The target was an anti-sigma factor antagonist from Chrysiogenaceae.

Target sequence: MNKTVKNGVLVYQLAGEIEAKAGKALSSQIKTDLGSVAPSALLNFQDVTYMNSAGLRELIDIVKYCNKSGHKLKISNLPEDIREMFEFTNLTRVFAIFDTESQALASY

Starting nanobody, numbered sequentially along the chain: QVQLQESGGGLVQAGGSLRLSCVASGRTLKKQNVVWFRQAPGKERKFVAAILDSLTLYAESVKGRFTISRDNAKNTVHLQMNSLKPEDTAVYYCHSWKSRRRLYYWGKGTQVTVSS

Computed backbone of the complex, before any changes:
């Protein structure tokens, strides 16, 4: 997973399948980085091919962590099937979701 | 073709309980994502609860009162509804989907009426 800083935001370029192992690795990395590297994070899903419920559970835990610690977490570029998962489960009201990385960065 | 069938609705006094069931004919709900929505007359359809494998999610208005669960042996998803209030009155629909295969199924709904 590639990380870059853009406009003071730590941007994570996610790829492949997001399941329990990948979700836990992401959660651990974000908690470390947001404590020391940047106040805000953006998850770019452009190259994500699949996410299951275990991956989703980890994302929910990450957003709860960010809300409690005063950090902002946003999501961009959701593939259609993953966006549907968020919509059917009403998680679009929980996550700040943007169509593109540029739109998400502009919203900080 | 796969059809979802909701059951367990009815008339109940405020404070009472109902247990809704969602069953698929001709195909298993195992590993399917299942969500309950409800729609009161003249209102938009609203999210109630979801189960994705073992992950459960609830609308804030029902948290602590409703429990969604899966019974794989009976190929059934349940919505246990406790401490019912008149504002819970609605038609309740289950919906299932399997993201990778883009399979989407809806039930016809079951009426829940809560009187004071």
């Amino acid at each position: 997973m590639n990380k870059t800083v853009k406009n003071g935001v730590l941007v994570y370029q996610l790829a492949g399948e997001i399941e329990a192992k990948a979700g836990k690795a992401l959660s651990s990395q974000i908690k470390t980085d947001l404590g020391s590297v940047a106040p805000s994070a953006l998850l770019n899903f452009q190259d994500v091919t699949y996410m299951n419920s275990a991956g989703l559970r980890e994302l929910i835990d990450i957003v709860k962590y960010c809300n409690k610690s005063g950090h902002k977490l946003k999501i961009s570029n959701l593939p259609e099937d993953i966006r549907e998962m968020f919509e059917f489960t009403n998680l679009t009201r929980v996550f700040a979701i943007f169509d593109t990385e540029s739109q998400a960065l502009a919203s900080y | 073709q796969v059809q979802l069938q909701e059951s367990g609705g009815g008339l109940v006094q405020a404070g009472g309980s109902l247990r809704l069931s969602c069953v698929a004919s001709g195909r298993t709900l195992k590993k399917q994502n299942v969500v309950w929505f409800r729609q009161a007359p003249g209102k938009e359809r609203k999210f109630v609860a979801a189960i994705l494998d073992s992950l459960t999610l609830y609308a804030e208005s029902v948290k602590g009162r409703f429990t969604i669960s899966r019974d794989n042996a009976k190929n059934t998803v349940h919505l246990q509804m406790n401490s019912l209030k008149p504002e819970d009155t609605a038609v309740y629909y289950c919906h299932s989907w399997k993201s990778r295969r883009r399979l989407y199924y809806w039930g016809k709904g079951t009426q829940v009426t809560v009187s004071s």

All structures and binding effects here were computed, and none has been checked by experiment.

The first mutant combined L55->M and Y58->L in the binder's CDR2 with S99->N in CDR3. On a quick pass, the predictions suggested that it hurt binding. L55 had rested against the target's helical S53, L56 and R57, whereas methionine left S53 and reached I60. N99 traded serine's contact with target D81 for packing on Y50 and a hydrogen bond to the M51 backbone. Position 58 made no lasting contact either way. Binder R102 gained packing on target E80, but binder L52 lost target M85. Looser CDR2 packing may have been the cost, though no single swap could be blamed.

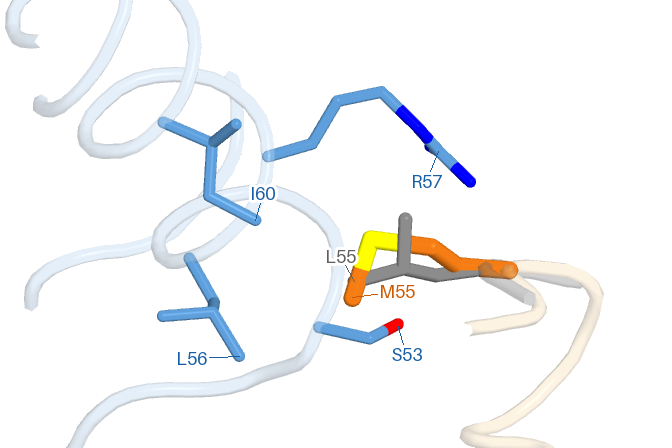
Binder L55->M beside target S53, L56, R57 and I60, with the old side chain gray, the new one orange and target residues blue. These views use one predicted model apiece and draw its polar contacts as dashes; the discussion ignores those that don't recur across predictions.

With S99->N alone, the modeled interface was plausibly as stable as before. Asparagine again gave up target D81 and hydrogen-bonded to the backbone of M51, apparently an even trade. This pointed to the CDR2 swaps as the likelier trouble in the previous mutant. The starting design remained the running best.

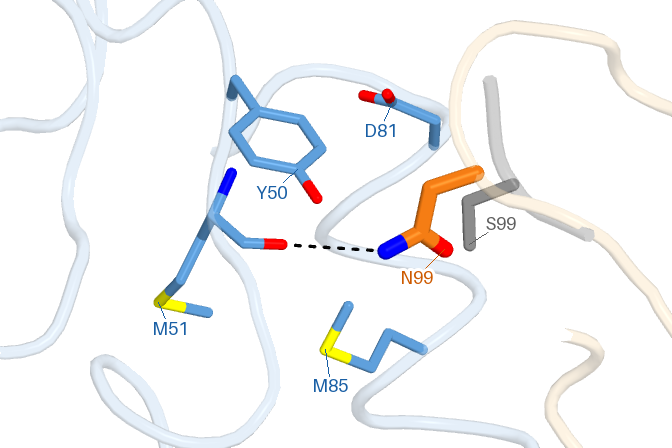
Binder S99->N with target Y50, M51, D81 and M85.

After L52->P in CDR2, predicted binding deteriorated sharply, and the binder could not be placed reliably on the target. L52 had packed against target M85 and T89 while its backbone hydrogen-bonded to S53. Proline has no backbone NH, restricts the loop's shape and reaches less far than leucine, any of which could have disrupted that fit.

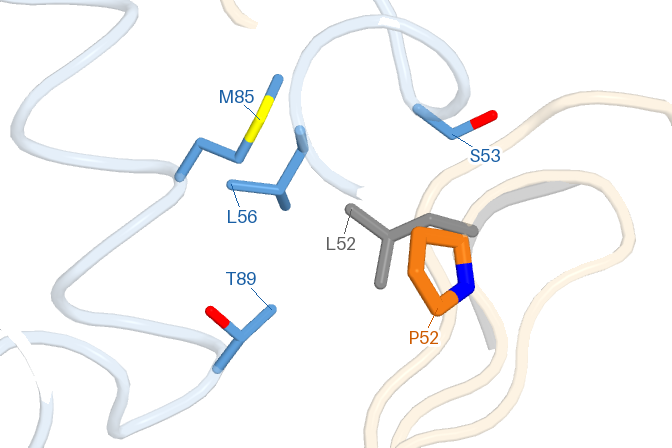
Binder L52->P, overlaid on the earlier pose, with target S53, L56, M85 and T89.

The thing to know about Y58->V with R102->Y was that the pair greatly weakened the predicted interaction, leaving no trustworthy pose. In CDR3, R102 had formed a salt bridge with target E80, which neutral tyrosine cannot reproduce. Binder Y58 had no consistent target contact, but might have supported the nanobody's own fold, so either swap could have mattered.

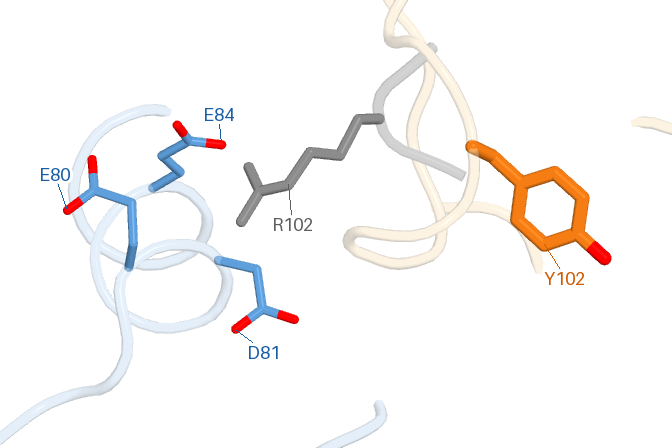
Binder R102->Y near target E80, D81 and E84.

A quick look at L52->P with L55->I suggested severe harm to predicted binding. Again no dependable pose emerged. The swaps replaced the leucines lying against target M85 and T89 and against S53, L56 and R57. Since the proline had been so damaging alone, this mutant revealed little about isoleucine.

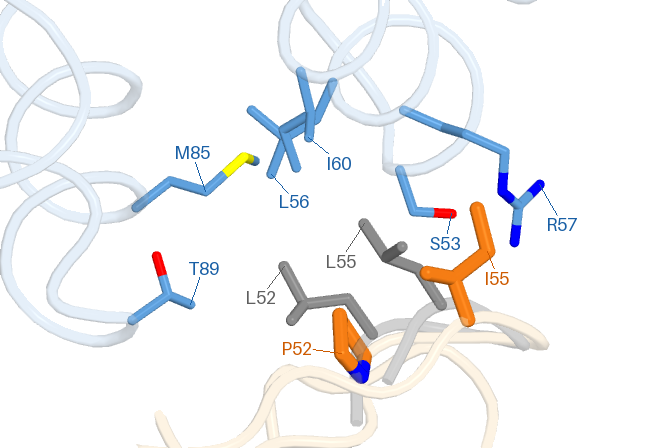
Binder L52->P and L55->I, overlaid on the earlier pose, with target S53, L56, R57, I60, M85 and T89.

The interface after L55->A was predicted to be far less stable, with no well-defined binding position. Alanine's methyl group is too short to cover target L56 and the neighboring S53 and R57 as leucine had. This lone swap suggested that nonpolar bulk at binder position 55 was central to the interface.

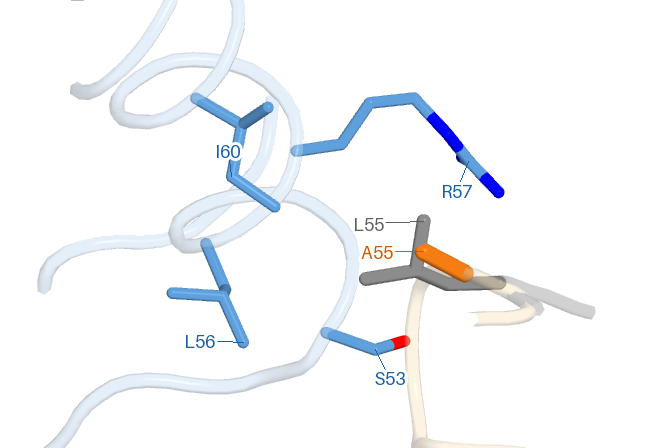
Binder L55->A, overlaid on the earlier pose, with target S53, L56, R57 and I60.

Following L55->E, H95->I and S99->L together, computed binding fell steeply, and the pose became uncertain. Glutamate might seem a partner for target R57, but it also put charge where leucine had covered the hydrophobic L56. In CDR3, isoleucine removed the histidine ring that had met target F88, and leucine replaced a small polar residue next to the acidic D81. All were plausible liabilities, and their shares could not be separated.

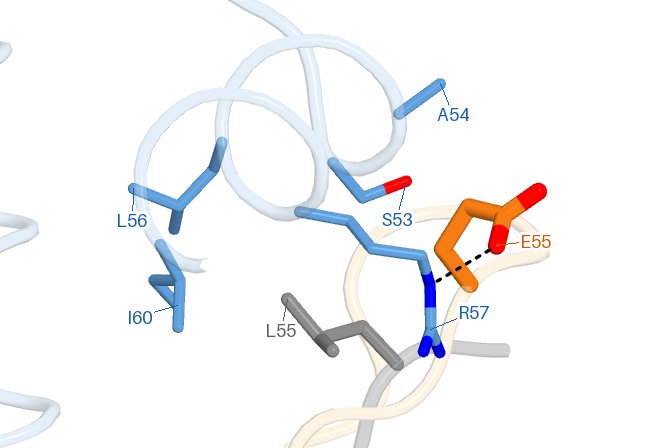
Binder L55->E among target S53, A54, L56, R57 and I60.

Taken together, L52->F, S54->T and H95->P were expected to weaken the interaction greatly, and gave no credible pose. Phenylalanine may have been too bulky for leucine's place against target M85 and T89. Threonine kept a hydroxyl but added a branch where serine had hydrogen-bonded to target R57. Proline removed the ring touching target F88 and could have distorted the strand entering CDR3.

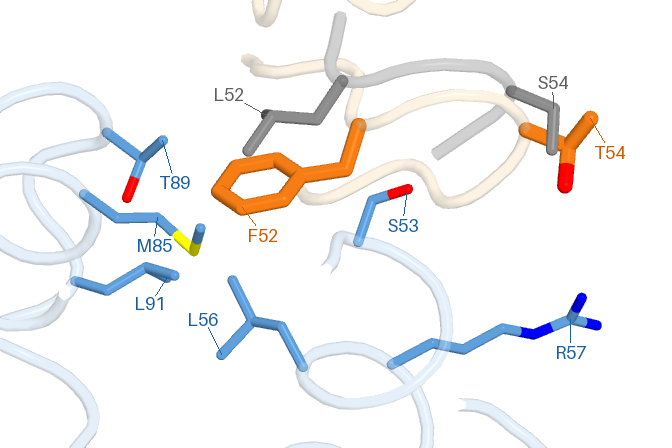
Binder L52->F and S54->T with target S53, L56, R57, M85, T89 and L91.

At first glance, S99->G with R102->N seemed to hurt predicted binding badly, and the complex could not be modeled with confidence. Glycine removed the side chain touching target D81 and probably made CDR3 floppier, while asparagine lacked the charge to pair with E80. Both mutants that replaced R102 had fared very poorly, hinting that its salt bridge mattered, although each carried another swap.

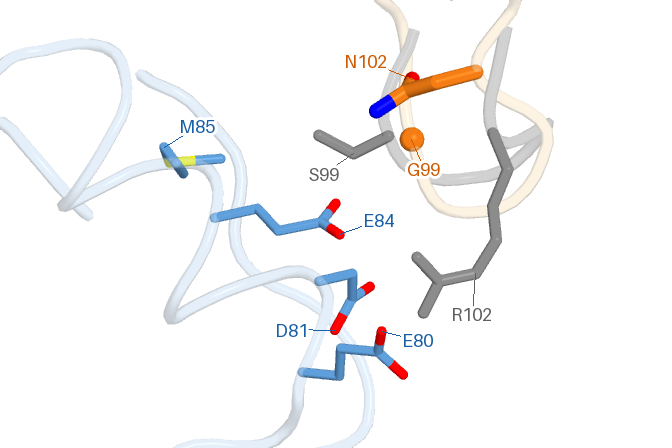
Binder S99->G and R102->N, overlaid on the earlier pose, with target E80, D81, E84 and M85.

When S99->N was paired with Y104->H in CDR3, the modeled interface was plausibly more stable. This time N99 left target D81 to pack against and hydrogen-bond with Y50. Histidine kept tyrosine's hydrogen bond to target E84 and its contact with F88, but no longer packed against E84. The binder's framework F37 also came into contact with F88, perhaps because the smaller ring allowed a closer approach. As S99->N had been neutral alone, the gain probably came from histidine or from the combination. Both swaps were carried into the new running best.

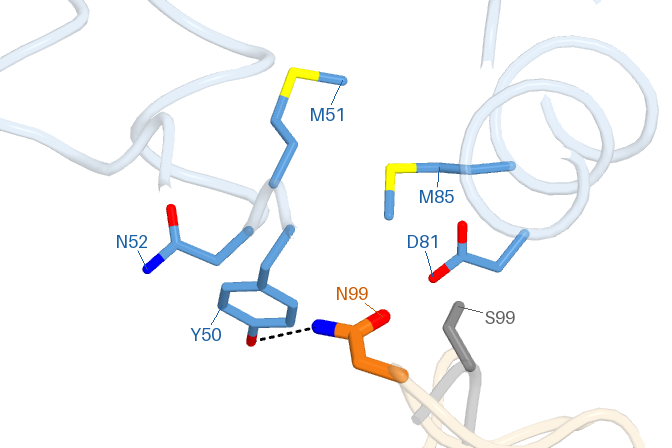
Binder S99->N beside target Y50, M51, N52, D81 and M85.

Predicted binding after L57->S and R100->I deteriorated greatly, with no reliable placement of the binder. In CDR2, L57 had covered target T89 and L91, a largely nonpolar patch poorly suited to a small hydroxyl side chain. In CDR3, R100 had lain against target Y50 and, in the running best, formed a salt bridge with E17. Isoleucine offered neither its reach nor its charge. Either loss might have contributed.

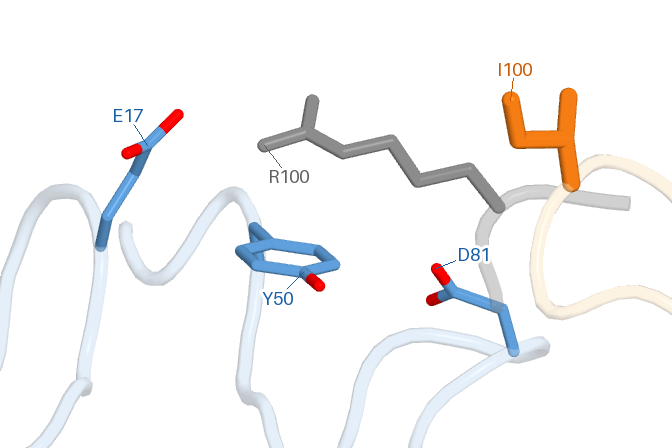
Binder R100->I, overlaid on the earlier pose, with target E17, Y50 and D81.

The main point about L57->R, H95->K and R100->P was that they severely weakened the computed interaction and left the pose unresolved. The first two put positive charges where the binder had touched target T89, L91 and F88, and burying charge against such surfaces is usually costly. Proline removed the arginine's contacts with target E17 and Y50 and constrained CDR3. The individual effects remained unknown.

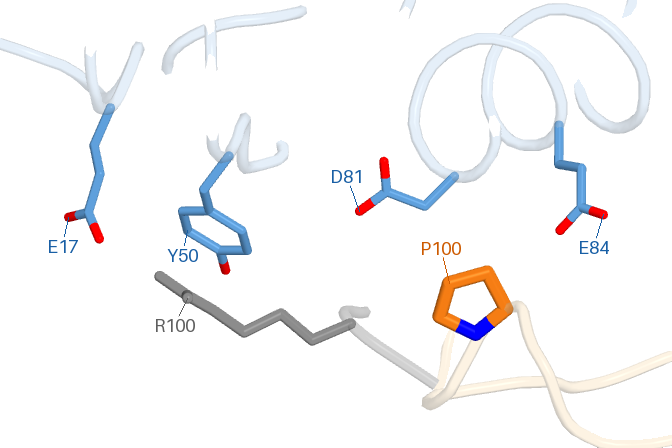
Binder R100->P, overlaid on the earlier pose, with target E17, Y50, D81 and E84.

On a quick pass, L55->I alone seemed to hurt predicted binding. Isoleucine kept contact with target R57 but lost S53 and L56. Its neighbors shifted too. Binder L52 lost target M85 and exchanged its backbone hydrogen bond to S53 for packing, while binder S54 moved its hydrogen bonding from target R57 to S53. Isoleucine is as large as leucine but branches closer to the backbone, so shape evidently mattered here as well as bulk.

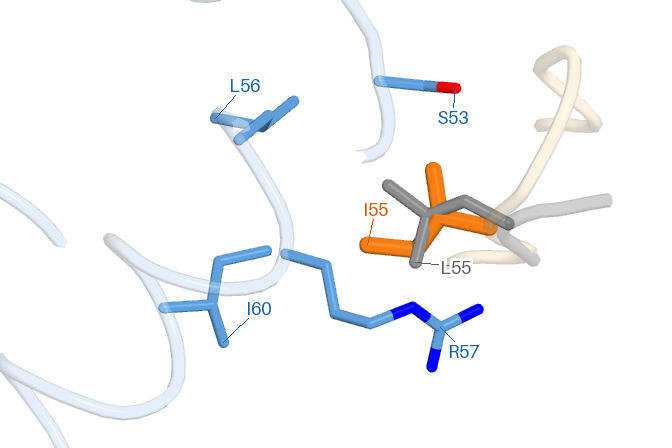
Binder L55->I against target S53, L56, R57 and I60.

The interface after N33->Y in CDR1 was predicted to be more stable. Asparagine had made no sustained target contact, but the longer tyrosine hydrogen-bonded to the backbone of target S53. Binder D53 now also packed against and hydrogen-bonded to that serine. Meanwhile, binder N99 switched from target Y50 to the M51 backbone, and binder R100 lost its salt bridge to target E17. The new bonds around S53 apparently outweighed those losses, and Y33 joined the running best.

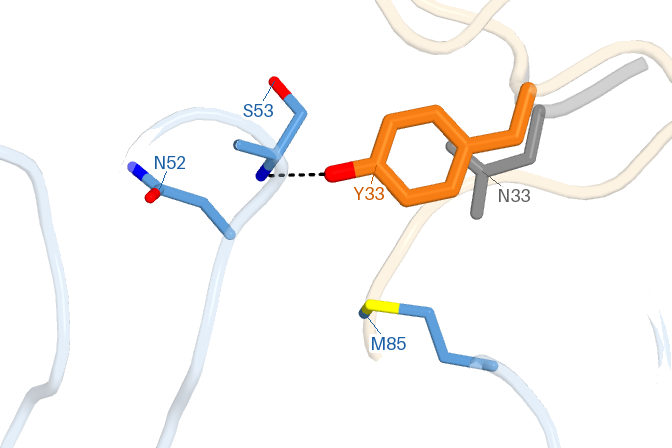
Binder N33->Y near target N52, S53 and M85.

Modeled binding after R100->N remained comparable. Asparagine lay against target Y50 just as arginine had, and the salt bridge to E17 was already gone. Positive charge therefore seemed dispensable here in this design. With no gain, the running best kept R100.

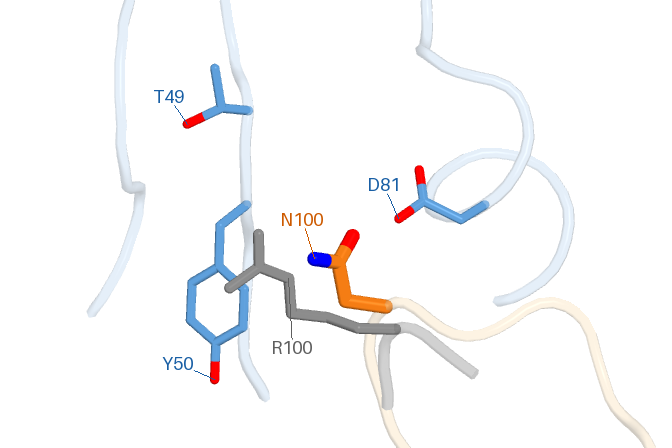
Binder R100->N with target T49, Y50 and D81.

The thing to know about V35->M in CDR1 was that it greatly weakened the predicted interaction. Valine had only grazed target F88, and methionine packed against it, but binder W97 shifted off F88 and onto M85. Binder R100 regained its salt bridge to target E17, and binder R102 touched D81, without making up the difference. The longer side chain probably crowded tryptophan out of a valuable aromatic contact, so added contacts did not mean a better fit.

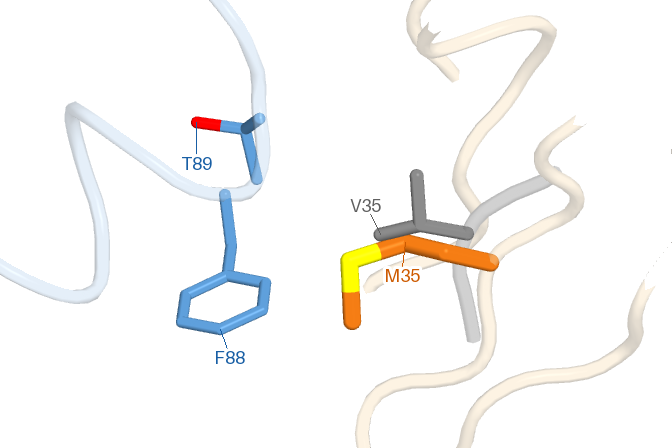
Binder V35->M beside target F88 and T89.

A quick look at K30->S, S54->D and R101->S suggested that together they helped predicted binding. Aspartate kept serine's backbone hydrogen bond to target R57 and added a salt bridge to it. Binder positions 30 in CDR1 and 101 in CDR3 had no regular target contact before or after, although both swaps removed positive charge. The salt bridge was the most visible explanation, but D54 was never tried alone. All three swaps were carried forward.

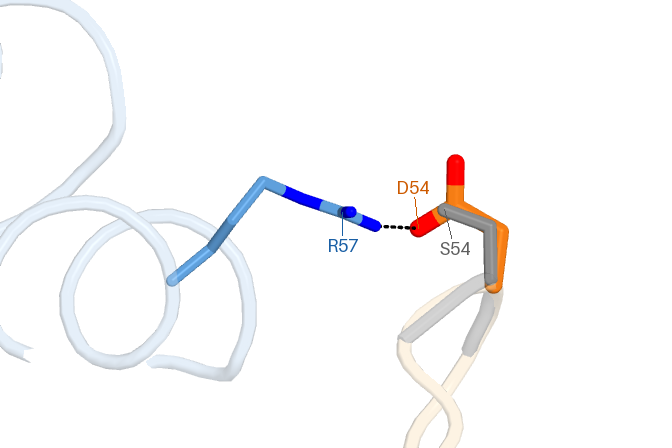
Binder S54->D with target R57.

That mutant was the best overall, and was predicted to bind far better than the starting nanobody, in a confidently modeled pose. It carried K30->S, N33->Y, S54->D, S99->N, R101->S and Y104->H.

Final sequence: QVQLQESGGGLVQAGGSLRLSCVASGRTLSKQYVVWFRQAPGKERKFVAAILDDLTLYAESVKGRFTISRDNAKNTVHLQMNSLKPEDTAVYYCHSWKNRSRLHYWGKGTQVTVSS

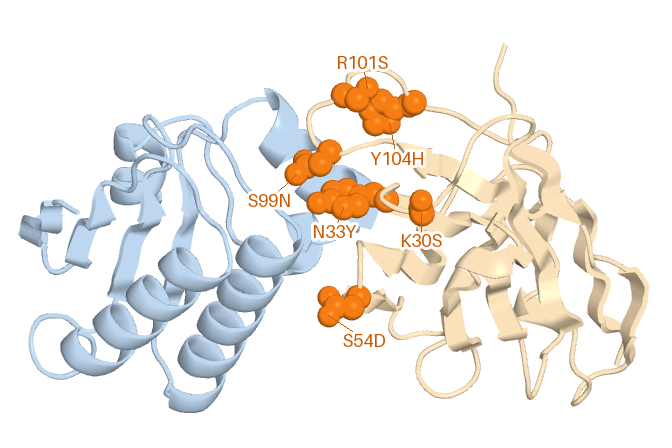
The final complex, with the target pale blue, the binder pale orange and the side chains changed from the start shown as orange spheres.

Overall, the predictions favored a closely fitted nonpolar center with polar partners around it. Target F88 was surrounded by the rings of binder F37, H95, W97 and H104. Binder L52 covered target M85 and T89, with binder F47 and L57 also meeting T89. Against target L56 and R57, leucine at binder position 55 did better than the smaller alanine or the differently branched isoleucine.

Around that center, the models favored binder Y33, which hydrogen-bonded to target S53 alongside binder D53 and also packed on S53 and M85. The best design placed an acid at position 54 against target R57, and hydrogen-bonding side chains at 99 and 104 for the target's M51 backbone and E84. Position 100 accepted arginine or asparagine against target Y50, although arginine ended up paired with D81.

The clearest things to avoid were proline at binder position 52, a shrunken or reshaped side chain at 55, and extra length at 35. Evidence from combined swaps also argued, less firmly, against charge facing the target's hydrophobic patches and against replacing binder L57, H95 or R102.